Student: The target is an SRPBCC family protein from Erysipelothrix: MIKETIYIEKPIEEVWNFIELEFAKVFKTSPSKLLGKTIEAETMNFTGKVIAIRQEVTIQEKPHRLIIQSESGRDLVETEYILETDEAGTGTYLTASESGKGKKSTLRSLNYSLMSLPILRSSAKKKVRARIEGIKMLVEGEAE

The starting antibody Fv is: VH: QVQLQESGPGLVKPSQTLSLTCSFSGFSLSEYRYSLGWIRQPSGKGLEWLAYISSKGKEFYNPSLKSRLTISKDTSKNQVSLKITSVTAADTAVYFCARDYNMNAEYWGQGTLVTVSS VL: DIQMTQSTSSLSASVGDRVTITCRASQRISNSLAWYQQKPGKAVKLLIYYASVLQSGVPSRFSGSGSGTDYTLTISSLQQEDFATYFCQQSHGGSFTFGQGTKLEIK

Computed backbone of the complex, before any changes:
């Protein structure tokens, strides 16, 4: 599992609304119809090859939790966004995590563990970090 | 299993300091962004939040009562304490301890009655 | 300072009824609203947070709705165990204010 946390100087509703709207755009739907929606997409695997994936929004618990499942062949990757308000209720802790699961059998789970080698995990960790840093920059930089 | 238990003096004389303790188990303040706090209810009346303390020790007080309140924690004993100075009959209430997460009081204790009377 | 008003202090209903309890904020609170259930001799329970999100372990007959200043708690088919006092609470901007409570009584 890869997990990265960043602090965003905006209230939890603003951060949630931004993230939810961005995913609604990706899934070509409205925020209210996002749960259970699926799309076909492309991503880059750890070897640098572009692969086709199917994505589904499996959990949408406003304003705290959003889960996207990405499926390619026998591999299942879960991307989770957790939003937590700070002690003053004025800022947001955003945690993004990614974990791989086999769709079936213990064999797929063992293969995922091997792909979590420190070097591969470090590269994936940097990508997750860059994503939440980008979200922070856009949410805090919005003038409306 | 999350458990919260309030303890207090039962009876306090006017002008004295009321001291309350919440003992908790089944979670650690240091693992998540939990807060522990105090809410009171005078007989037949509504709920009034008093104070809460975060896992990092930051204290938050109801502004109307702030000058009389002190909240503190002892993580080694799994306890959070509240002091209310210069009590009057208006401080007679059931006092609840609660665990806050994301500004919602998820778990409450059973409450302890405190009566301010001469 | 945000005041929460539950205009109905007491409500009578029968088992099986659909019940709606309302809560009004003195200003917009951005859905930072929770509903609690209080029974004598029992710990207060969180039912709904963020106006409409059901707390884990709460029966699906409970639901929350509303926006802006006006919020509602709905019990779709009242059960014997649902007779209690219900409070709303706002948490907008890091402050906490409770409504006065609505007591739901058996008719």
């Amino acid at each position: 599992m890869i997990k990265e946390t960043i602090y965003i100087e905006k209230p939890i509703e603003e951060v949630w609304n931004f993230i939810e709207l961005e995913f609604a755009k990706v899934f070509k739907t409205s925020p209210s119809k996002l749960l259970g929606k699926t799309i076909e997409a492309e991503t880059m695997n750890f070897t640098g090859k572009v692969i086709a994936i199917r994505q589904e929004v499996t959990i949408q618990e406003k304003p705290h939790r959003l889960i996207i499942q990405s499926e390619s062949g026998r591999d299942l990757v879960e991307t989770e966004y957790i939003l937590e308000t700070d002690e003053a209720g004025t800022g947001t802790y955003l945690t993004a995590s990614e974990s791989g699961k086999g769709k079936k059998s213990t064999l797929r789970s063992l293969n995922y563990s091997l792909m979590s080698l420190p070097i591969l995990r470090s590269s994936a960790k940097k990508k997750v970090r860059a994503r939440i840093e980008g979200i922070k920059m856009l949410v805090e930089g919005e003038a409306e | 299993q999350v458990q919260l238990q309030e303890s207090g003096p039962g009876l306090v004389k006017p002008s004295q300091t009321l001291s309350l303790t919440c003992s908790f188990s089944g979670f650690s303040l240091s693992e998540y962004r939990y807060s522990l706090g105090w809410i009171r209810q005078p007989s037949g009346k509504g709920l009034e939040w008093l104070a809460y303390i975060s896992s990092k020790g930051k204290e938050f007080y109801n502004p109307s009562l702030k000058s009389r309140l002190t909240i503190s924690k002892d993580t080694s004993k799994n306890q959070v304490s509240l002091k209310i100075t210069s009590v009057t009959a208006a401080d007679t209430a059931v006092y609840f301890c609660a665990r806050d997460y994301n500004m919602n009081a998820e778990y409450w204790g059973q409450g302890t009655l405190v009566t301010v009377s001469s | 300072d945000i005041q929460m008003t539950q205009s109905t202090s007491s409500l009578s209903a029968s088992v099986g009824d659909r019940v709606t309890i309302t809560c009004r904020a003195s200003q917009r609170i951005s859905n930072s609203l929770a509903w609690y259930q209080q029974k004598p001799g029992k710990a207060v329970k969180l039912l709904i947070y963020y106006a409409s999100v059901l707390q884990s372990g709460v029966p699906s007959r409970f639901s929350g709705s509303g926006s802006g200043t006006d919020y509602t708690l709905t019990i779709s088919s009242l059960q014997q165990e649902d007779f209690a006092t219900y409070f709303c609470q706002q948490s907008h901007g890091g402050s906490f204010t409770f409504g006065q409570g609505t007591k739901l009584e058996i008719k």

Tutor: All the structures and outcomes here are computed predictions, not lab measurements.

Student: Numbering each chain sequentially, with H: for heavy, L: for light and no prefix for the target, how does H:Tyr101Ile fare?

Tutor: It scores below the start, which stays the working design. This CDR-H3 position trades an aromatic ring and hydroxyl for a branched hydrocarbon. Neither design is placed reliably on the target, so contacts cannot explain the drop.

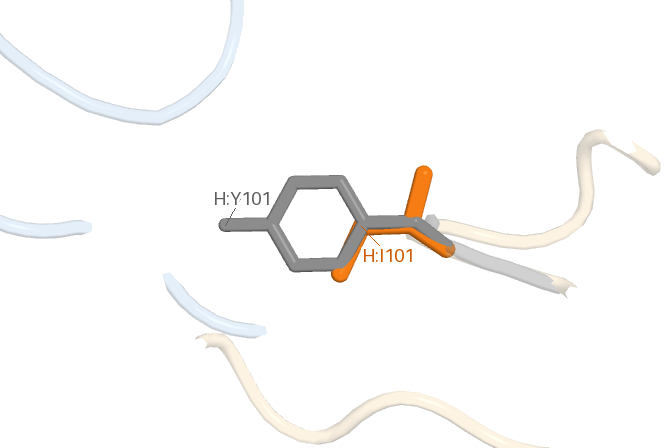
H:Tyr101Ile, with the old binder laid onto the new pose, the old side chain gray and the new orange; target residues, otherwise blue, are too distant to be drawn. The close-ups each come from a single predicted structure, whose polar contacts are dashed; some don't hold up in repeat predictions, and the text doesn't count them.

Student: What about L:Val53Asn?

Tutor: It scores far above the start and becomes the working design. The antibody now has a well-defined pose, with L:Asn53 in CDR-L2 hydrogen-bonding to the backbone of the target's Lys62. Valine's side chain cannot make that bond, so the amide plausibly helps anchor the loop.

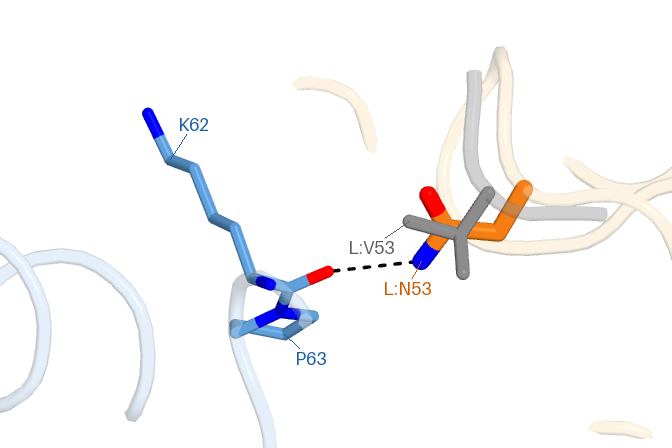
L:Val53Asn beside target Lys62 and Pro63.

Student: And L:Asn53Gln, at the same position?

Tutor: That scores below the working design, so asparagine stays. Glutamine rests against Lys62 without the backbone bond, perhaps because its extra methylene carries the amide too far. The heavy chain's contacts shift too: it gains packing on Thr85 and Glu87, but loses packing on Ala88 and Gly89 and the salt bridge from H:Arg33 to Glu84.

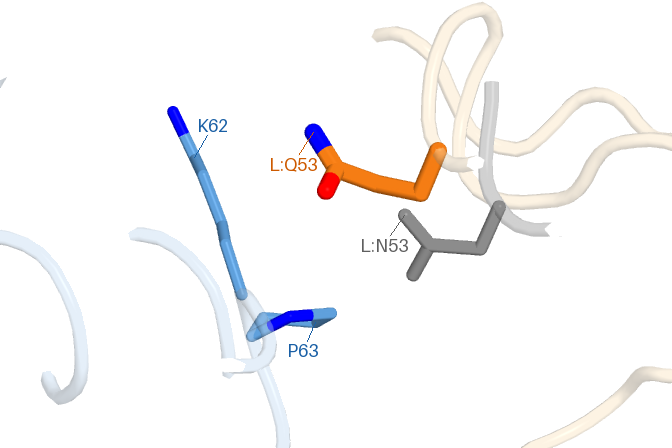
L:Asn53Gln beside target Lys62 and Pro63.

Student: What does H:Arg33Asn do?

Tutor: It lands far below the working design. In CDR-H1, the arginine lies against Glu84 and Tyr93 and pairs its positive charge with that glutamate. With asparagine, the pose becomes uncertain, probably because a short, neutral side chain supplies neither the reach nor the charge.

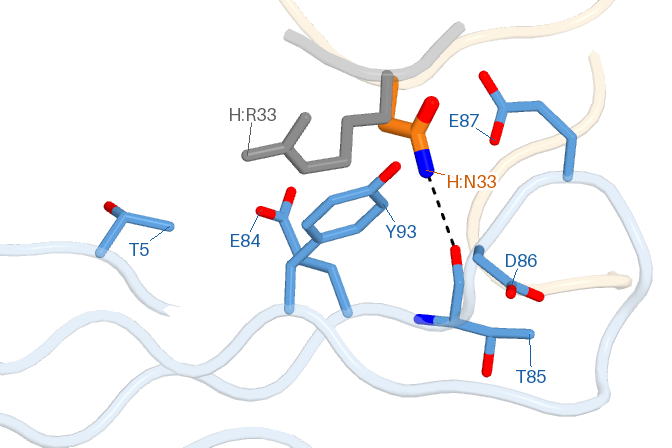
H:Arg33Asn with nearby target residues, including Glu84, Glu87 and Tyr93.

Student: How about H:Asn102Tyr?

Tutor: This design also scores far below. The CDR-H3 asparagine packs against His64 and hydrogen-bonds to both that residue and the backbone of Thr85. Tyrosine leaves no dependable pose, which suggests its ring is too bulky for a spot that suits a compact polar group.

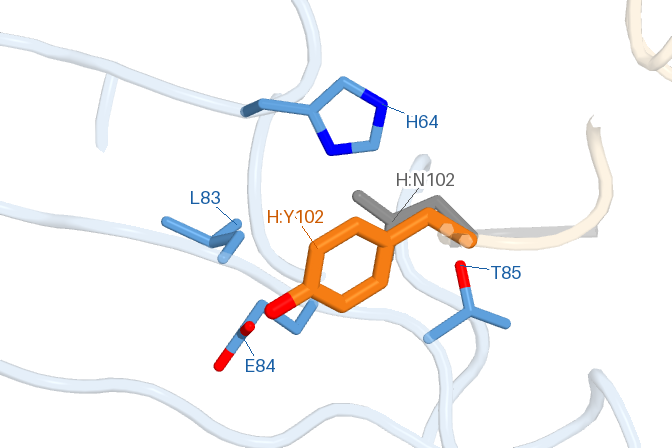
H:Asn102Tyr laid onto the earlier design's pose, with target His64, Leu83, Glu84 and Thr85.

Student: What happens with L:Ser30Thr?

Tutor: It falls far below the working design. The serine, in CDR-L1, only grazes Glu13, yet with threonine the antibody's placement is unresolved. The added methyl might disturb the loop, but so faint a contact does not explain the loss.

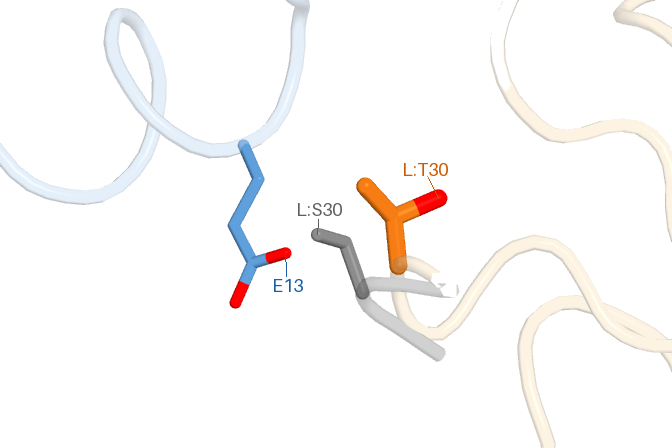
L:Ser30Thr laid onto the earlier design's pose, near target Glu13.

Student: And H:Ser54Asn?

Tutor: Far below again, so the working design still carries only L:Val53Asn. This CDR-H2 serine sits against Glu87, and the asparagine design has no convincing pose. There may be too little room for a larger side chain.

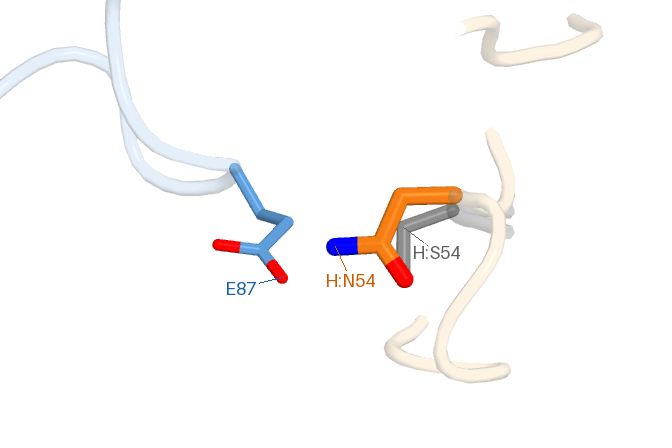
H:Ser54Asn laid onto the earlier design's pose, near target Glu87.

Student: How does L:Ser32Arg + L:Gly93Asn compare?

Tutor: The pair scores above the working design, and both swaps are kept. L:Ser32 in CDR-L1 has no consistent contact, whereas arginine forms a salt bridge with Glu13 and a hydrogen bond to the Gly89 backbone. In CDR-L3, L:Gly93 brushes Ala88, Gly89 and Thr90, while asparagine brushes only Ala88. A long, positive side chain reaching an acidic one is a plausible reason for the gain, but the swaps come together, so neither can take the credit alone.

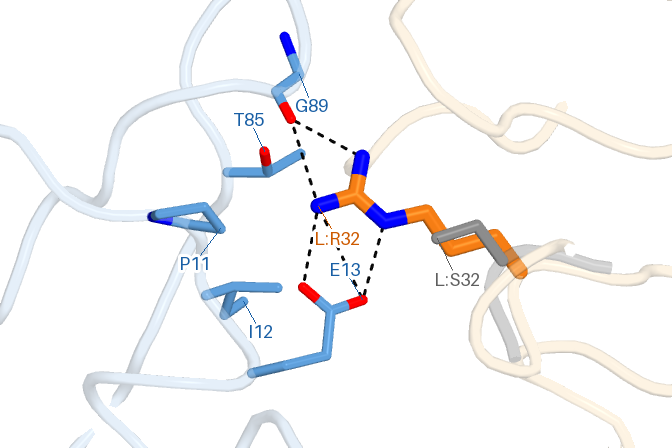
L:Ser32Arg with target Pro11, Ile12, Glu13, Thr85 and Gly89.

Student: What comes of H:Tyr32Gly?

Tutor: It scores above the working design and is carried forward. Neither residue at this CDR-H1 position keeps steady contact with the target, but H:Lys56 in CDR-H2 gains a hydrogen bond to Tyr93. The effect is presumably indirect: removing the ring or freeing the backbone may let neighboring loops settle differently.

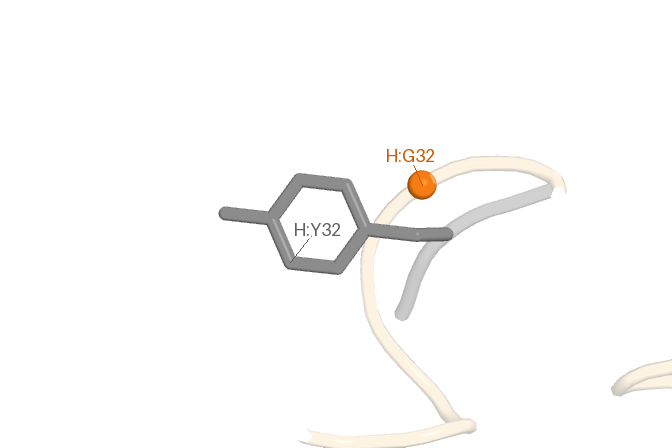
H:Tyr32Gly, with no target residue close enough to be drawn.

Student: And H:Phe60Ile?

Tutor: It scores about level, so phenylalanine stays. The CDR-H2 ring lies against Glu87 and Ala88, while isoleucine reaches only Glu87. New contacts may compensate: H:Ser54 hydrogen-bonds to Glu87, H:Lys58 leans on the same residue, and H:Met103 meets Thr85.

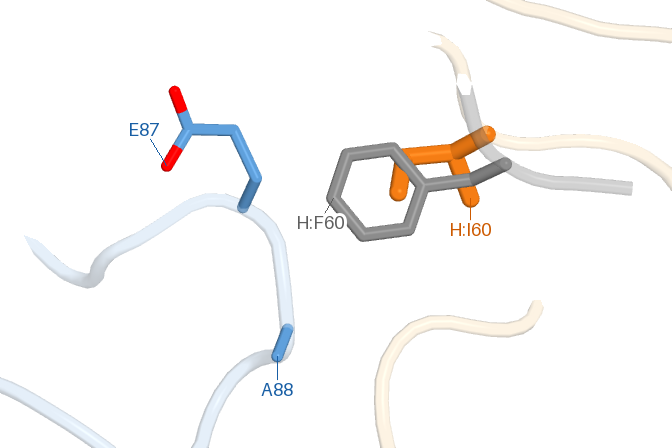
H:Phe60Ile beside target Glu87 and Ala88.

Student: What about L:Tyr50Ile?

Tutor: That one scores far below the working design. The CDR-L2 tyrosine spreads across Glu13, Lys62 and Pro63, and isoleucine retains only Pro63. A new backbone-to-backbone hydrogen bond from L:Gly94 to Ala88 apparently cannot replace the coverage of a broad, flat ring.

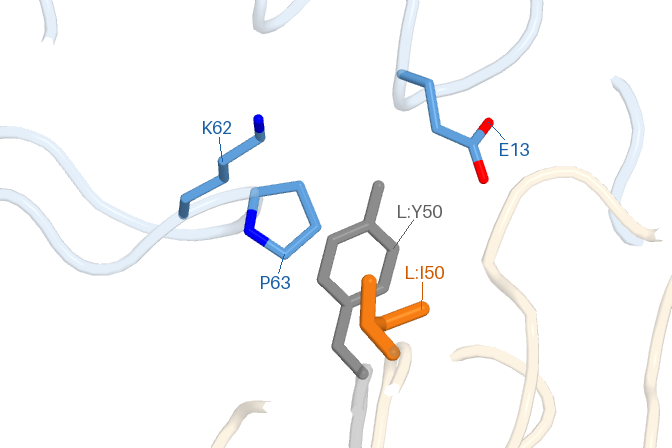
L:Tyr50Ile with target Glu13, Lys62 and Pro63.

Student: How does H:Tyr52Trp do?

Tutor: It roughly ties with the working design and is not adopted. The CDR-H2 tyrosine hydrogen-bonds to the Glu87 backbone, while tryptophan makes no lasting contact. Either that bond contributes little, or new packing between H:Asn102 and Thr85 offsets its loss.

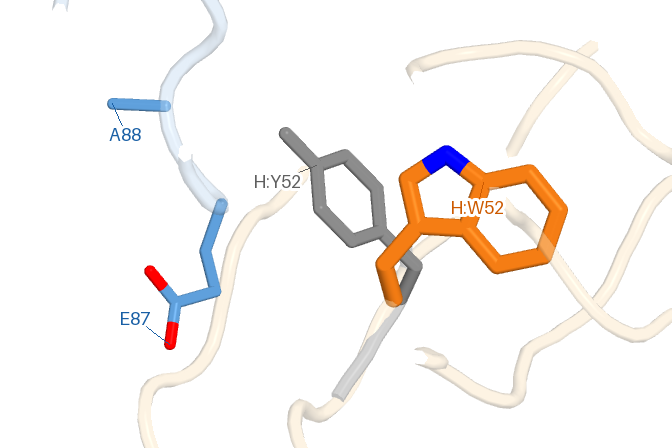
H:Tyr52Trp beside target Glu87 and Ala88.

Student: And H:Tyr52Arg?

Tutor: It too scores about the same, so tyrosine remains. Arginine keeps the bond to the Glu87 backbone, and packing appears between H:Lys58 and Glu87 and between H:Asn102 and Thr85. With or without the bond, this position seems to tolerate different large side chains.

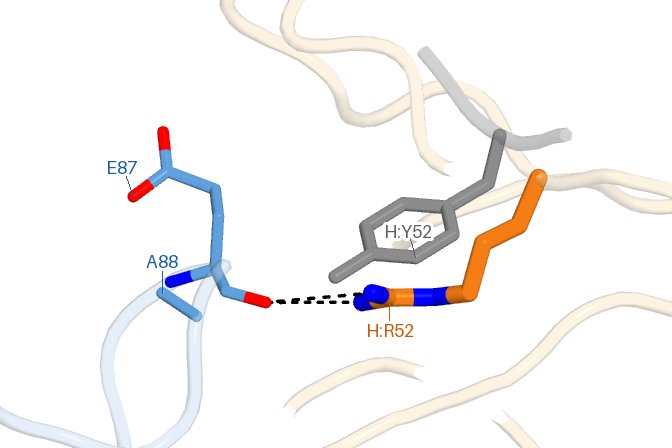
H:Tyr52Arg beside target Glu87 and Ala88.

Student: What does L:Ser30Gly + L:Arg32Tyr give?

Tutor: A design that scores far below the working one. L:Gly30 skims Glu13 much as serine does. L:Tyr32 rests on Ile12 but lacks arginine's salt bridge to Glu13 and its bond to the Gly89 backbone. Losing those may be costly, but glycine could also loosen the loop, and the two effects cannot be separated.

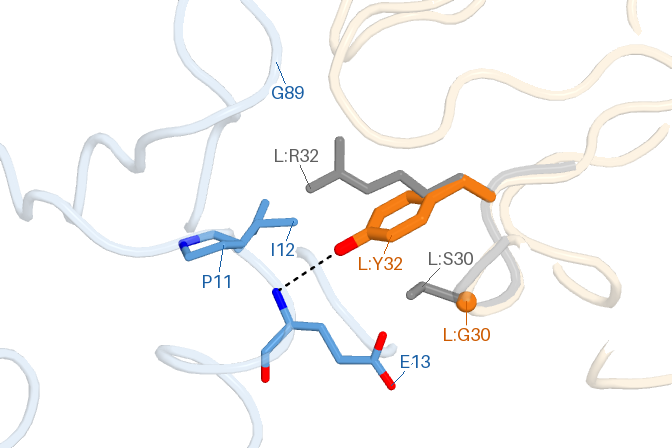
L:Ser30Gly + L:Arg32Tyr with target Pro11, Ile12, Glu13 and Gly89.

Student: How about H:Asn102Asp?

Tutor: It scores below the working design. Aspartate keeps the hydrogen bonds to His64 and the Thr85 backbone, but its packing moves from His64 and Glu84 to Thr85. Its negative charge may be unwelcome near Glu84, outweighing the new packing of H:Met103 on Thr85 and L:Ser30 on Glu13.

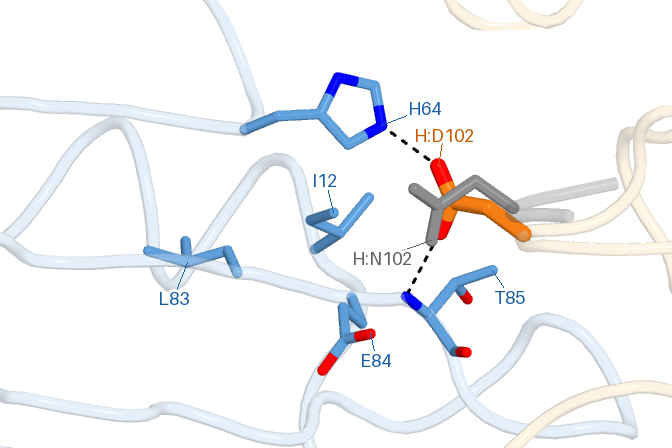
H:Asn102Asp with target Ile12, His64, Leu83, Glu84 and Thr85.

Student: Which design is best overall?

Tutor: The one carrying H:Tyr32Gly + L:Ser32Arg + L:Val53Asn + L:Gly93Asn. It scores far above the start and has a confidently predicted interface. Its sequence is: VH: QVQLQESGPGLVKPSQTLSLTCSFSGFSLSEGRYSLGWIRQPSGKGLEWLAYISSKGKEFYNPSLKSRLTISKDTSKNQVSLKITSVTAADTAVYFCARDYNMNAEYWGQGTLVTVSS VL: DIQMTQSTSSLSASVGDRVTITCRASQRISNRLAWYQQKPGKAVKLLIYYASNLQSGVPSRFSGSGSGTDYTLTISSLQQEDFATYFCQQSHNGSFTFGQGTKLEIK

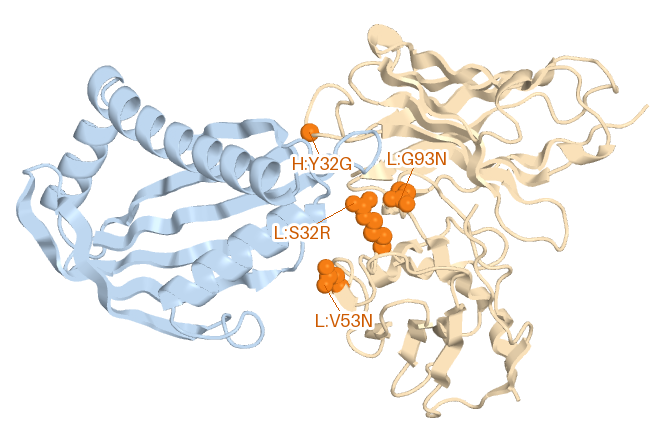
The whole final complex, with the target pale blue, the binder pale orange and side chains that differ from the start as orange spheres.

Student: So what does this target want from a binder?

Tutor: The predictions favor long, positive side chains facing its glutamates, with H:Arg33 at Glu84 and L:Arg32 at Glu13, though the evidence for L:Arg32 comes only from paired swaps. They favor compact, neutral amides that bond to its backbone, L:Asn53 at Lys62 and H:Asn102 at Thr85, and a broad ring, L:Tyr50, across Glu13, Lys62 and Pro63. In the final model, H:Tyr101 also hydrogen-bonds to Glu84 and H:Lys56 to Tyr93, while H:Met103 covers Ala88 and Gly89.

Small residues are preferred at H:Gly32, H:Ser54 and L:Ser30, whereas H:Tyr52 and H:Phe60 tolerate the replacements tried. For stronger predicted binding, avoid enlarging those serines or the backbone-bonding asparagines, trading L:Tyr50 or H:Tyr101 for isoleucine, removing the charge of H:Arg33, or placing an acidic side chain next to Glu84.